# Editing an antibody Fv against a putative phage head-tail adaptor

The target was a putative SPP1-family phage head-tail adaptor from Alphaproteobacteria.

Target sequence: MTAGKLDRRALFQSPVSGDDGYGNQVTGEWKDEFTRWAGALFLKGGEAVLASRLEGKQPVVVTVRADSDTARITPEWRCAIDGRNYNIREIPRRSDNRLYLEFLAESGVAI

Starting Fv, with its heavy chain (HC) and light chain (LC) each numbered sequentially: VH: QVQLVESGGGVVQPGRSLRLSCAASGFTVSEYAMHWVRQAPGKGLEWVAVIMRYGNTTYSVDSVKGRFTISRDNSKNTLFLQMNSLRAEDTAVYYCAKDNEESMQPGAMDVWGQGTTVTVSS VL: QSVLTQPPSVSAAPGQKVTISCSGSSSNIGTALVSWYQQLPGTAPKLLIYDDIKRPSGIPDRFSGSKSGTSTTLGITGLQTGDEADYYCGTWDLRINELVFGGGTKLTVL

A model of the two together, with the target as the first chain:
């Protein structure tokens, strides 16, 4: 199996630029880009790979099928999975073969 | 050994409510996505709703949103479809179905019940 | 009218091959995995193909699936009278977040 089961729905969102004349995102709003089936590997606390885990963030490795829409995902975007928002932390990479994209994401401010 | 058995169908008037049950045996219903699919007399299959195993997230076809609710009771290993504000167009055989464990994504249904018939008429 | 388009009927003689097509769009067949179902008269559907091309245990290899672009095809070789049934394709439509079926194809074995 080149990827785990893609059994969660992920809503991918890009930041909306409602700028204040200085390039800042003034509204904090998000544009819905698309929804995809996704795999989510929730990294456990003591097994988290980042030293900044003391901030209470939940790192997750997200997997989606590669297509022309998922190719547009950038680290400025976020995704919503199971009612929680995750900030995308890297440019997605192709996984074991050319069929999937994988990337690290983290929950927002600790909840 | 894996089996799904629907019940609760019947004849009801438009505007009324009905609750369908789907009893599962041979597997634990909470471990899989579970679906309702219906088929009107002489017509094809129409997907109605799914409840996902994680977070109990649900999706449904637009025509039933706000009227039908899919749910499950894990202690009874049973799936439900609460159907409110029934219309004549809801007349169909209703199947429950289990998502395929081996598929790469939800939507491949490998175990189906025998169906229960809902007739909405005045 | 179905989001996925199938021919209403097909027919072929015993022993022959038939194909059943299913046409969709980039929001469904083009991006999501396809399943095929057989429904014998008076029975519940039975899964024949999942993940575009895979067969569940117990489905003979004379049933096959293929996909090209936004179209998918069920192939049946060595037709038998017991194959006479309705056949449905199904997949997610990722734009509307719904699982969609084709309208069904009645296979007659003559």
């Amino acid at each position: 199996m080149t990827a785990g089961k893609l059994d969660r729905r992920a809503l991918f969102q890009s930041p909306v630029s409602g700028d204040d004349g200085y390039g800042n995102q003034v509204t904090g709003e998000w544009k819905d880009e698309f929804t995809r089936w996704a795999g989510a590997l929730f990294l456990k606390g003591g097994e988290a790979v980042l030293a900044s885990r003391l901030e209470g963030k939940q790192p997750v490795v997200v997997t989606v099928r590669a297509d022309s829409d998922t190719a547009r995902i950038t680290p400025e975007w976020r995704c919503a999975i199971d009612g929680r928002n995750y900030n995308i932390r890297e440019i997605p990479r192709r996984s074991d073969n050319r069929l999937y994209l994988e990337f690290l994401a983290e929950s927002g401010v600790a909840i | 050994q894996v089996q799904l058995v629907e019940s609760g169908g019947g004849v009801v008037q438009p505007g009324r409510s009905l609750r369908l049950s789907c009893a599962a045996s041979g597997f634990t219903v909470s471990e899989y996505a579970m679906h309702w699919v219906r088929q009107a007399p002489g017509k094809g299959l129409e997907w109605v709703a799914v409840i996902m195993r994680y977070g109990n997230t649900t999706y449904s076809v637009d025509s039933v949103k706000g009227r039908f609710t899919i749910s499950r009771d894990n202690s009874k290993n049973t799936l439900f479809l609460q159907m409110n504000s029934l219309r004549a167009e809801d007349t169909a055989v209703y199947y429950c179905a289990k998502d395929n464990e081996e598929s790469m994504q939800p939507g491949a249904m490998d175990v189906w019940g025998q169906g229960t018939t809902v007739t909405v008429s005045s | 009218q179905s989001v996925l388009t199938q021919p209403p009927s097909v027919s072929a003689a015993p022993g022959q091959k038939v194909t059943i097509s299913c046409s969709g769009s980039s929001s469904n067949i083009g991006t999501a995995l396809v399943s095929w179902y057989q429904q014998l008269p008076g029975t519940a559907p039975k899964l024949l193909i999942y993940d575009d091309i895979k067969r569940p245990s117990g489905i003979p290899d004379r049933f096959s699936g293929s996909k090209s672009g936004t179209s998918t095809t069920l192939g049946i070789t060595g037709l038998q009278t017991g194959d006479e049934a309705d056949y449905y394709c199904g997949t997610w439509d990722l734009r509307i977040n719904e699982l969609v079926f084709g309208g069904g194809t009645k296979l007659t074995v003559l």

All structures and changes in binding described here were computed predictions, and none was checked by measurement.

## Trial 1: HC T57Y

HC T57Y replaced a small polar residue in CDR-H2 with a large aromatic one. The starting design, which served as the first parent sequence, could not be placed reliably on the target, so HC Thr57 had no assignable contacts.

The variant came out behind in the prediction and was dropped. Its placement was also uncertain, leaving no contacts to explain the result.

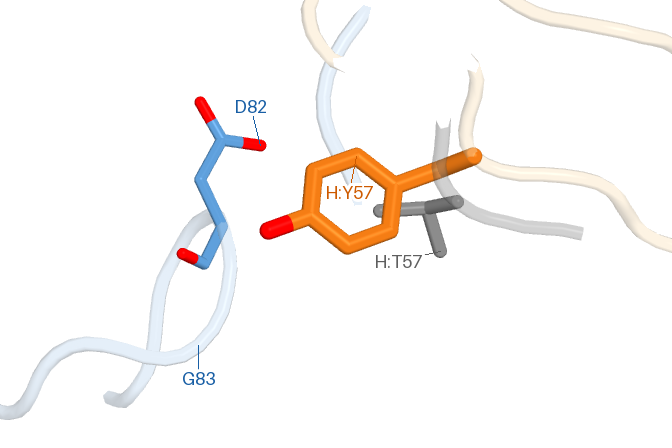
HC T57Y is shown with target Asp82 and Gly83, with the old side chain in gray, the new one in orange and target residues in blue. The close-ups each come from a single predicted structure, whose polar contacts are dashed; some don't hold up in repeat predictions, and the text doesn't count them.

## Trial 2: HC P106S

HC P106S exchanged a CDR-H3 proline, whose partners were unknown in the starting design, for serine.

The edit was predicted to diminish binding and was not kept. No dependable binding arrangement emerged. Proline restricts backbone motion, so serine may have loosened a useful loop shape.

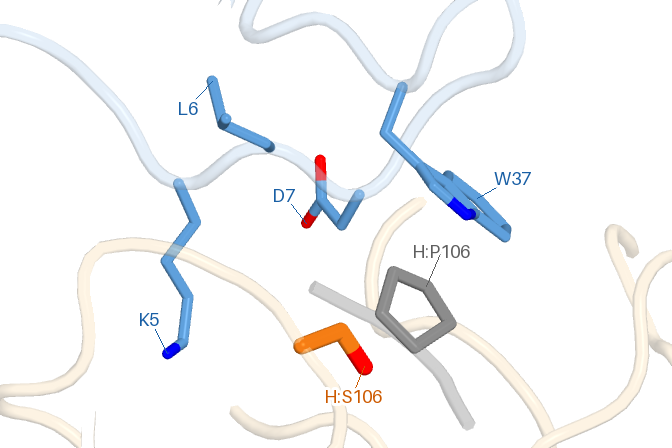
HC P106S appears with target Lys5, Leu6, Asp7 and Trp37.

## Trial 3: HC E101W and HC Q105S

Within CDR-H3, HC E101W traded a negative charge for a bulky ring system, while HC Q105S shortened a polar side chain. Neither original residue had trustworthy contacts.

Together they came out behind in the prediction, and the parent sequence stayed. The complex remained ill defined, and the cost could not be assigned to either edit.

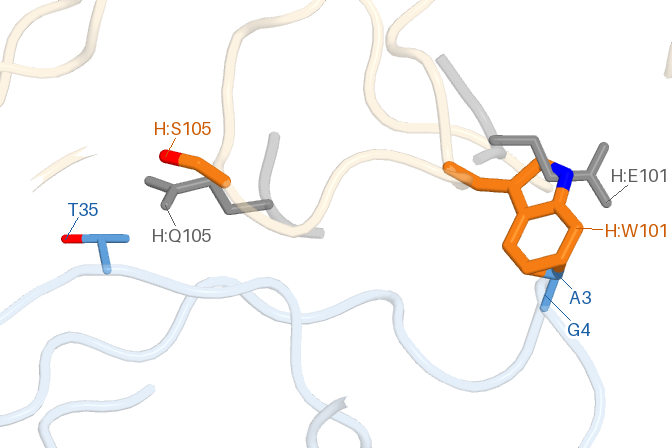
HC E101W and HC Q105S are drawn with target Ala3, Gly4 and Thr35, with the old binder laid onto the new pose.

## Trial 4: LC W92R

LC W92R put a flexible, positively charged arginine in place of a CDR-L3 tryptophan whose contacts were unresolved.

This was predicted to diminish binding, so tryptophan was retained. The variant had no convincing placement either. Losing aromatic surface or adding positive charge could have hurt, but no contact supported one explanation over the other.

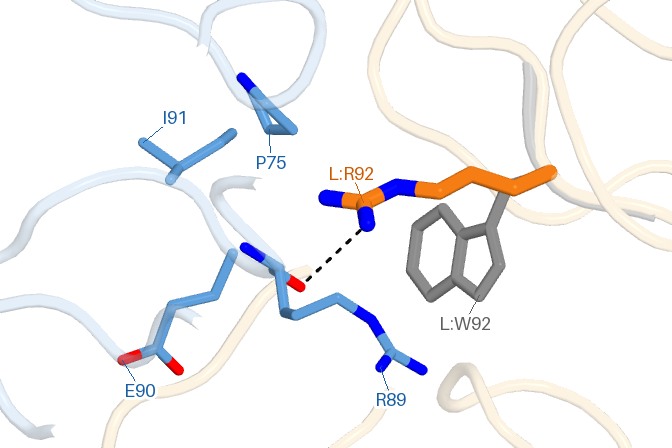
LC W92R is shown with target Pro75, Arg89, Glu90 and Ile91, with the old binder superimposed on the new pose.

## Trial 5: LC N97D

LC N97D turned a neutral CDR-L3 amide into a carboxylate of nearly the same size. What LC Asn97 touched could not be established.

The variant came out far ahead in the prediction and became the parent sequence. The Fv now had a well-defined position, with LC Asp97 forming a salt bridge to target Arg9. Because the edit altered charge while preserving shape, this pairing probably helped anchor the complex.

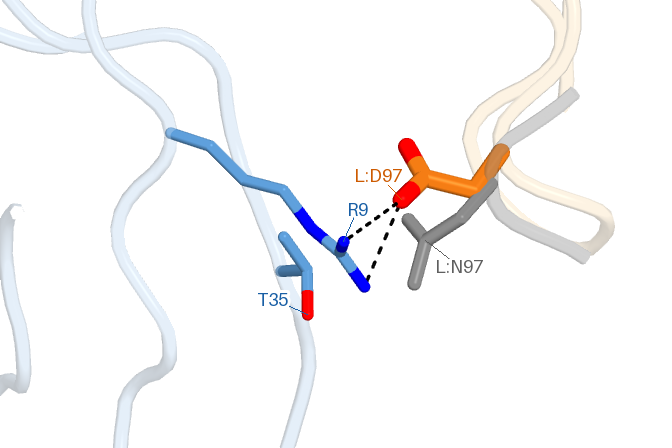
LC N97D appears with target Arg9 and Thr35.

## Trial 6: LC L94V

LC L94V shortened a hydrophobic CDR-L3 side chain that rested against target Arg36.

Predicted binding was essentially unchanged, and the edit was not carried forward. LC Val94 still lay against Arg36, while LC Trp92 gained contact with target Arg9. Either hydrophobic side chain apparently served about equally well.

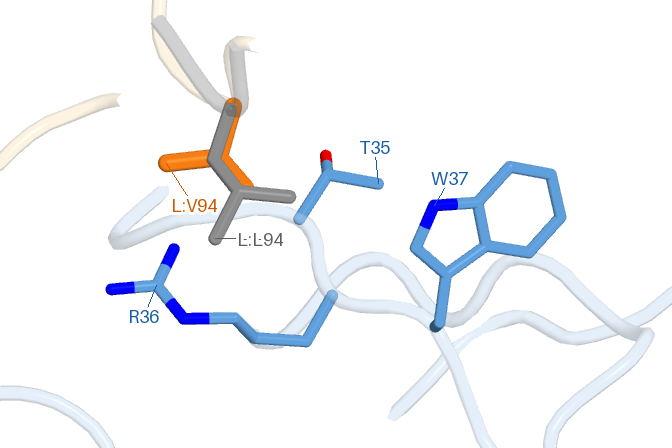
LC L94V is drawn with target Thr35, Arg36 and Trp37.

## Trial 7: HC D99S and HC E101Y

HC D99S and HC E101Y each removed a negative charge from CDR-H3. HC Asp99 had formed a salt bridge with target Lys5, which HC Glu101 only grazed.

The pair was predicted to diminish binding sharply and was discarded. The Fv could no longer be positioned with confidence. Losing the salt bridge was a plausible cause, although the added bulk of tyrosine could also have contributed.

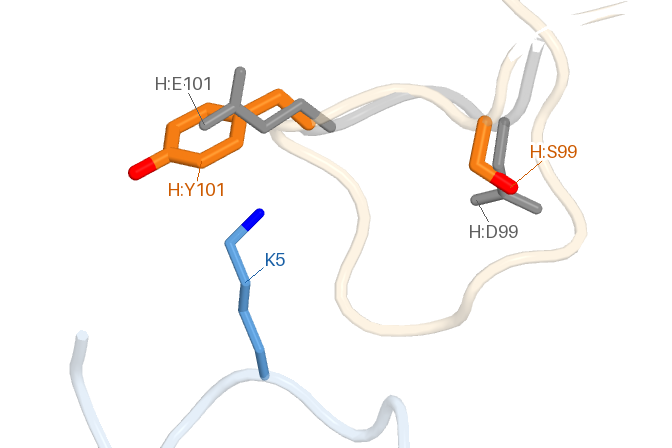
HC D99S and HC E101Y are shown with target Lys5.

## Trial 8: HC S103W and HC P106I

HC S103W and HC P106I introduced larger hydrophobic side chains into CDR-H3. HC Ser103 had hydrogen-bonded to target Lys5 through both backbone and side chain, and HC Pro106 had nestled against target Asp7 and Trp37.

This variant fell far behind in the prediction, so the parent sequence stood. Its contacts could not be modelled reliably. The larger residues may have crowded a close-fitting loop, or the loop may have needed the hydroxyl or proline's rigidity.

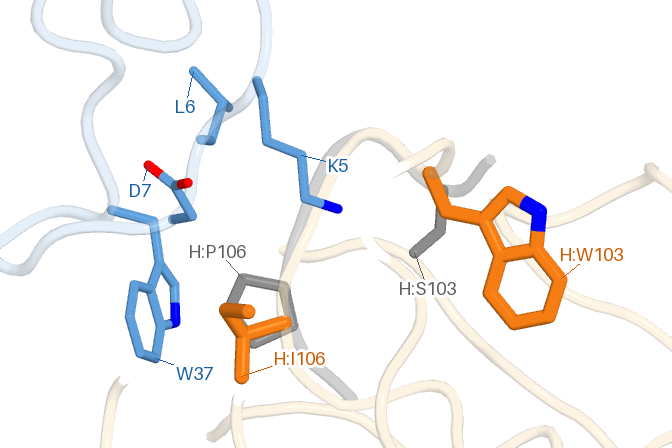
HC S103W and HC P106I appear with target Lys5, Leu6, Asp7 and Trp37.

## Trial 9: HC P106Y and LC D97E

HC P106Y replaced the CDR-H3 proline lying against target Asp7 and Trp37. LC D97E lengthened the CDR-L3 acid paired with target Arg9.

The combination was predicted to diminish binding greatly, and neither edit was kept. No reliable placement survived. Glutamate preserved the charge but may have misplaced it, while tyrosine may have distorted CDR-H3. Every variant lacking HC Pro106 had fallen behind, though only the serine edit tested that position alone.

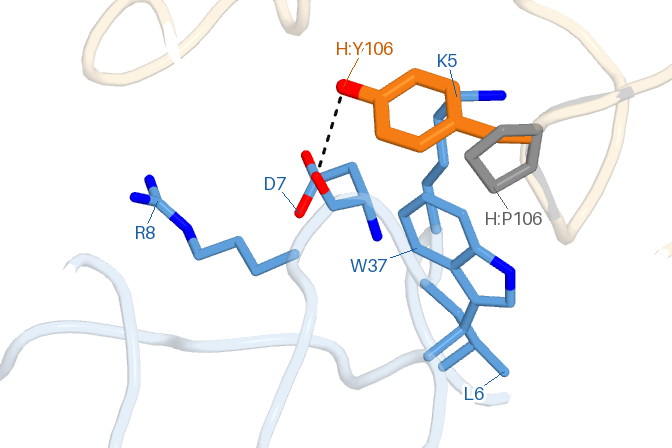
HC P106Y is drawn with target Lys5, Leu6, Asp7, Arg8 and Trp37.

## Trial 10: LC W92F and LC D97Q

In CDR-L3, LC W92F shrank the aromatic side chain that touched target Trp37, and LC D97Q neutralized the partner of target Arg9.

The variant came out far behind in the prediction and was set aside. Its position on the target was uncertain. Glutamine's inability to form a salt bridge offered a likely reason, consistent with the earlier asparagine there, but reduced aromatic packing could not be excluded.

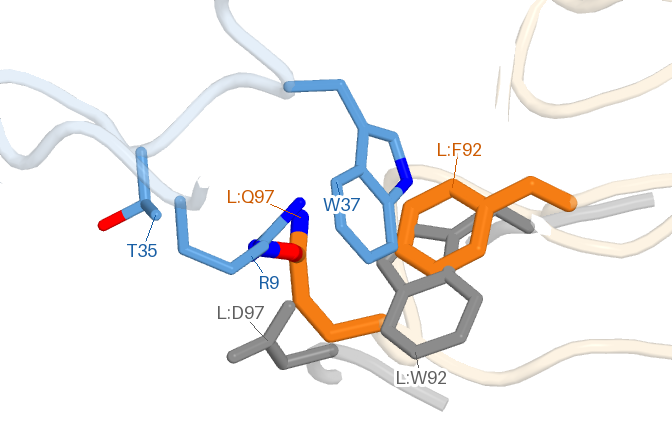
LC W92F and LC D97Q are shown with target Arg9, Thr35 and Trp37.

## Trial 11: HC N100D and LC A32D

HC N100D and LC A32D added negative charges to CDR-H3 and CDR-L1, respectively. HC Asn100 had hydrogen-bonded through its backbone to target Lys5, whereas LC Ala32 had no consistent partner.

These edits were predicted to boost binding, and both entered the parent sequence. HC Asp100 kept the backbone bond, and LC Asp32 merely brushed target Trp37. Nearby, LC Thr31 gained packing against target Arg36 and lost it against Asp67. These shifts did not clearly explain the gain, though extra negative charge may have suited a site rich in basic residues.

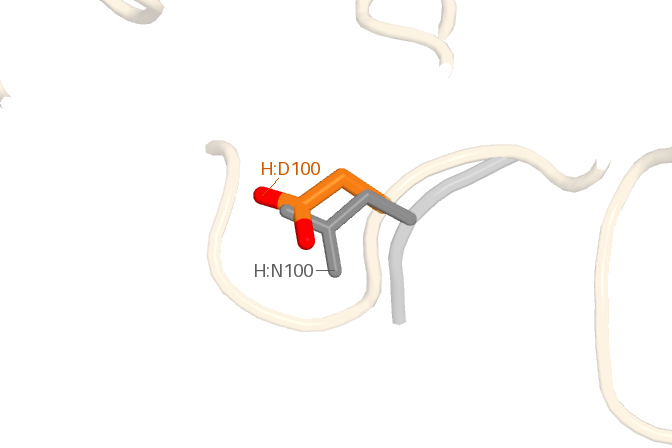
HC N100D is shown, with no target residue close enough to be drawn.

## Trial 12: HC R53Y and LC L94N

HC R53Y replaced a CDR-H2 arginine that formed a salt bridge with target Asp7. LC L94N put an amide in place of the CDR-L3 leucine resting on target Arg36.

The pair came out far ahead in the prediction and was carried forward. HC Tyr53 both hydrogen-bonded to Asp7 and lay against it, while LC Asn94 hydrogen-bonded to target Arg9. LC Trp92 also settled against Arg9, and LC Thr31 regained target Asp67. In exchange, HC Met52 lost its packing with target Trp37, HC Met104 its packing with target Tyr100, and HC Ser103 its side-chain bond to target Lys5.

A better fit around Asp7 and Arg9 probably outweighed these losses and that of the salt bridge, but neither edit could be credited alone.

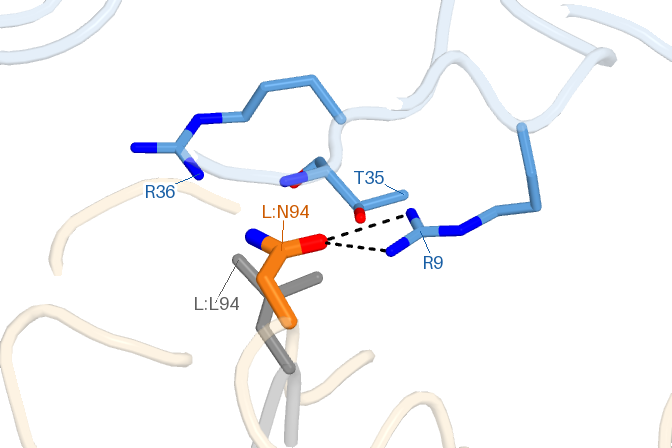
LC L94N appears with target Arg9, Thr35 and Arg36.

## Trial 13: HC S103M and LC T31S

HC S103M enlarged a CDR-H3 residue whose backbone bonded to target Lys5. LC T31S removed a methyl group from a CDR-L1 residue that leaned on target Arg36 and Asp67 and bonded through its backbone to Arg65.

The edits were predicted to diminish binding and were dropped. Both new residues only skimmed their former partners. HC Gln105 gained contact with target Leu6, but Lys5 lost its salt bridge to HC Asp99 and its hydrogen bond to the HC Asp100 backbone. Methionine may have disturbed the loop around Lys5, while serine may have loosened the CDR-L1 fit.

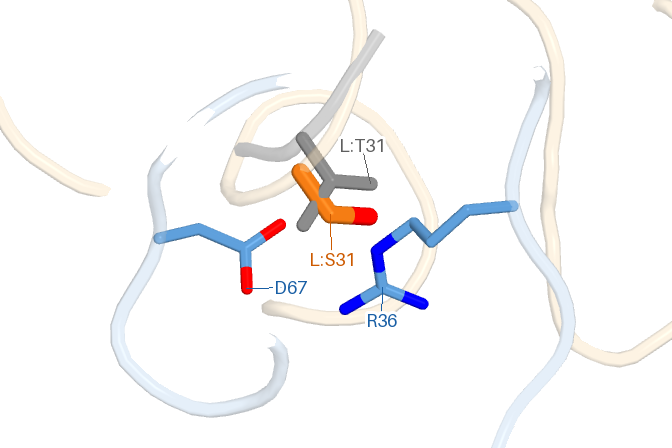
LC T31S is drawn with target Arg36 and Asp67.

## Trial 14: HC D100N

HC D100N restored asparagine at a CDR-H3 position whose backbone hydrogen-bonded to target Lys5.

The variant came out about level in the prediction, and the parent sequence kept aspartate. HC Asn100 made the same backbone bond, so charge here seemed to matter little. This hinted that LC A32D had supplied the gain in trial 11, although the surrounding sequence had since changed.

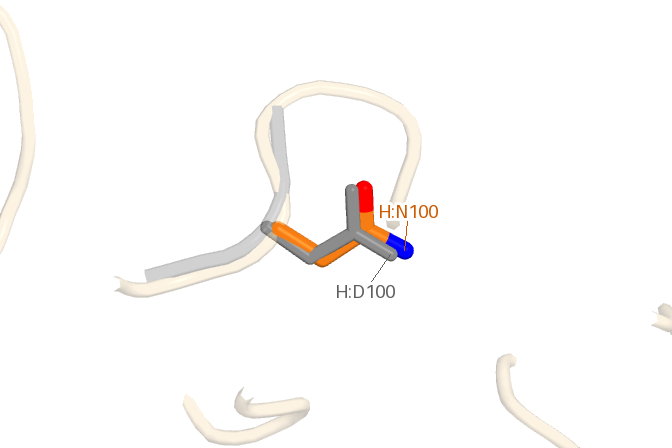
HC D100N is shown, with no target residue near enough to appear.

## What the predictions favored

The best design overall came from trial 12: VH: QVQLVESGGGVVQPGRSLRLSCAASGFTVSEYAMHWVRQAPGKGLEWVAVIMYYGNTTYSVDSVKGRFTISRDNSKNTLFLQMNSLRAEDTAVYYCAKDDEESMQPGAMDVWGQGTTVTVSS VL: QSVLTQPPSVSAAPGQKVTISCSGSSSNIGTDLVSWYQQLPGTAPKLLIYDDIKRPSGIPDRFSGSKSGTSTTLGITGLQTGDEADYYCGTWDNRIDELVFGGGTKLTVL

It carried HC R53Y and N100D with LC A32D, L94N and N97D. It came out far ahead of the start in the prediction, with a confidently modelled interface.

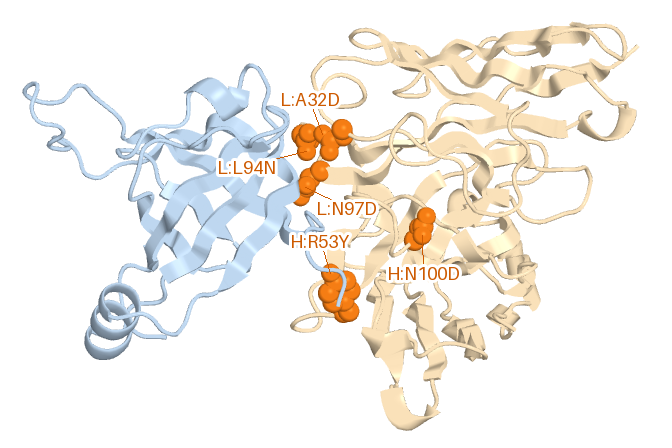
The whole final complex is shown with the target in pale blue, the binder in pale orange and side chains that differ from the start as orange spheres.

The predictions favored short acidic side chains facing the target's basic residues. The clearest case was LC Asp97 opposite target Arg9, which also met polar LC Asn94 and aromatic LC Trp92 and HC Tyr59. HC Asp99 similarly paired with target Lys5, supported by the backbones of HC Asp100 and HC Ser103, while HC Met104 bonded backbone to backbone with target Leu6.

Around target Asp7, the favored design combined packing with hydrogen bonding through HC Tyr53 and HC Tyr54, flanked by HC Met52. Target Trp37 was covered by HC Gln105, compact HC Pro106 and LC Trp92. Target Arg65 met HC Gln105, LC Leu33 and the backbone of LC Thr31.

The predictions argued against replacing HC Pro106 or LC Trp92, neutralizing LC Asp97, or placing tyrosine at HC position 57. On the weaker evidence of paired edits, they also disfavored removing HC Asp99, trimming LC Thr31, and putting bulky side chains at HC positions 101 and 103.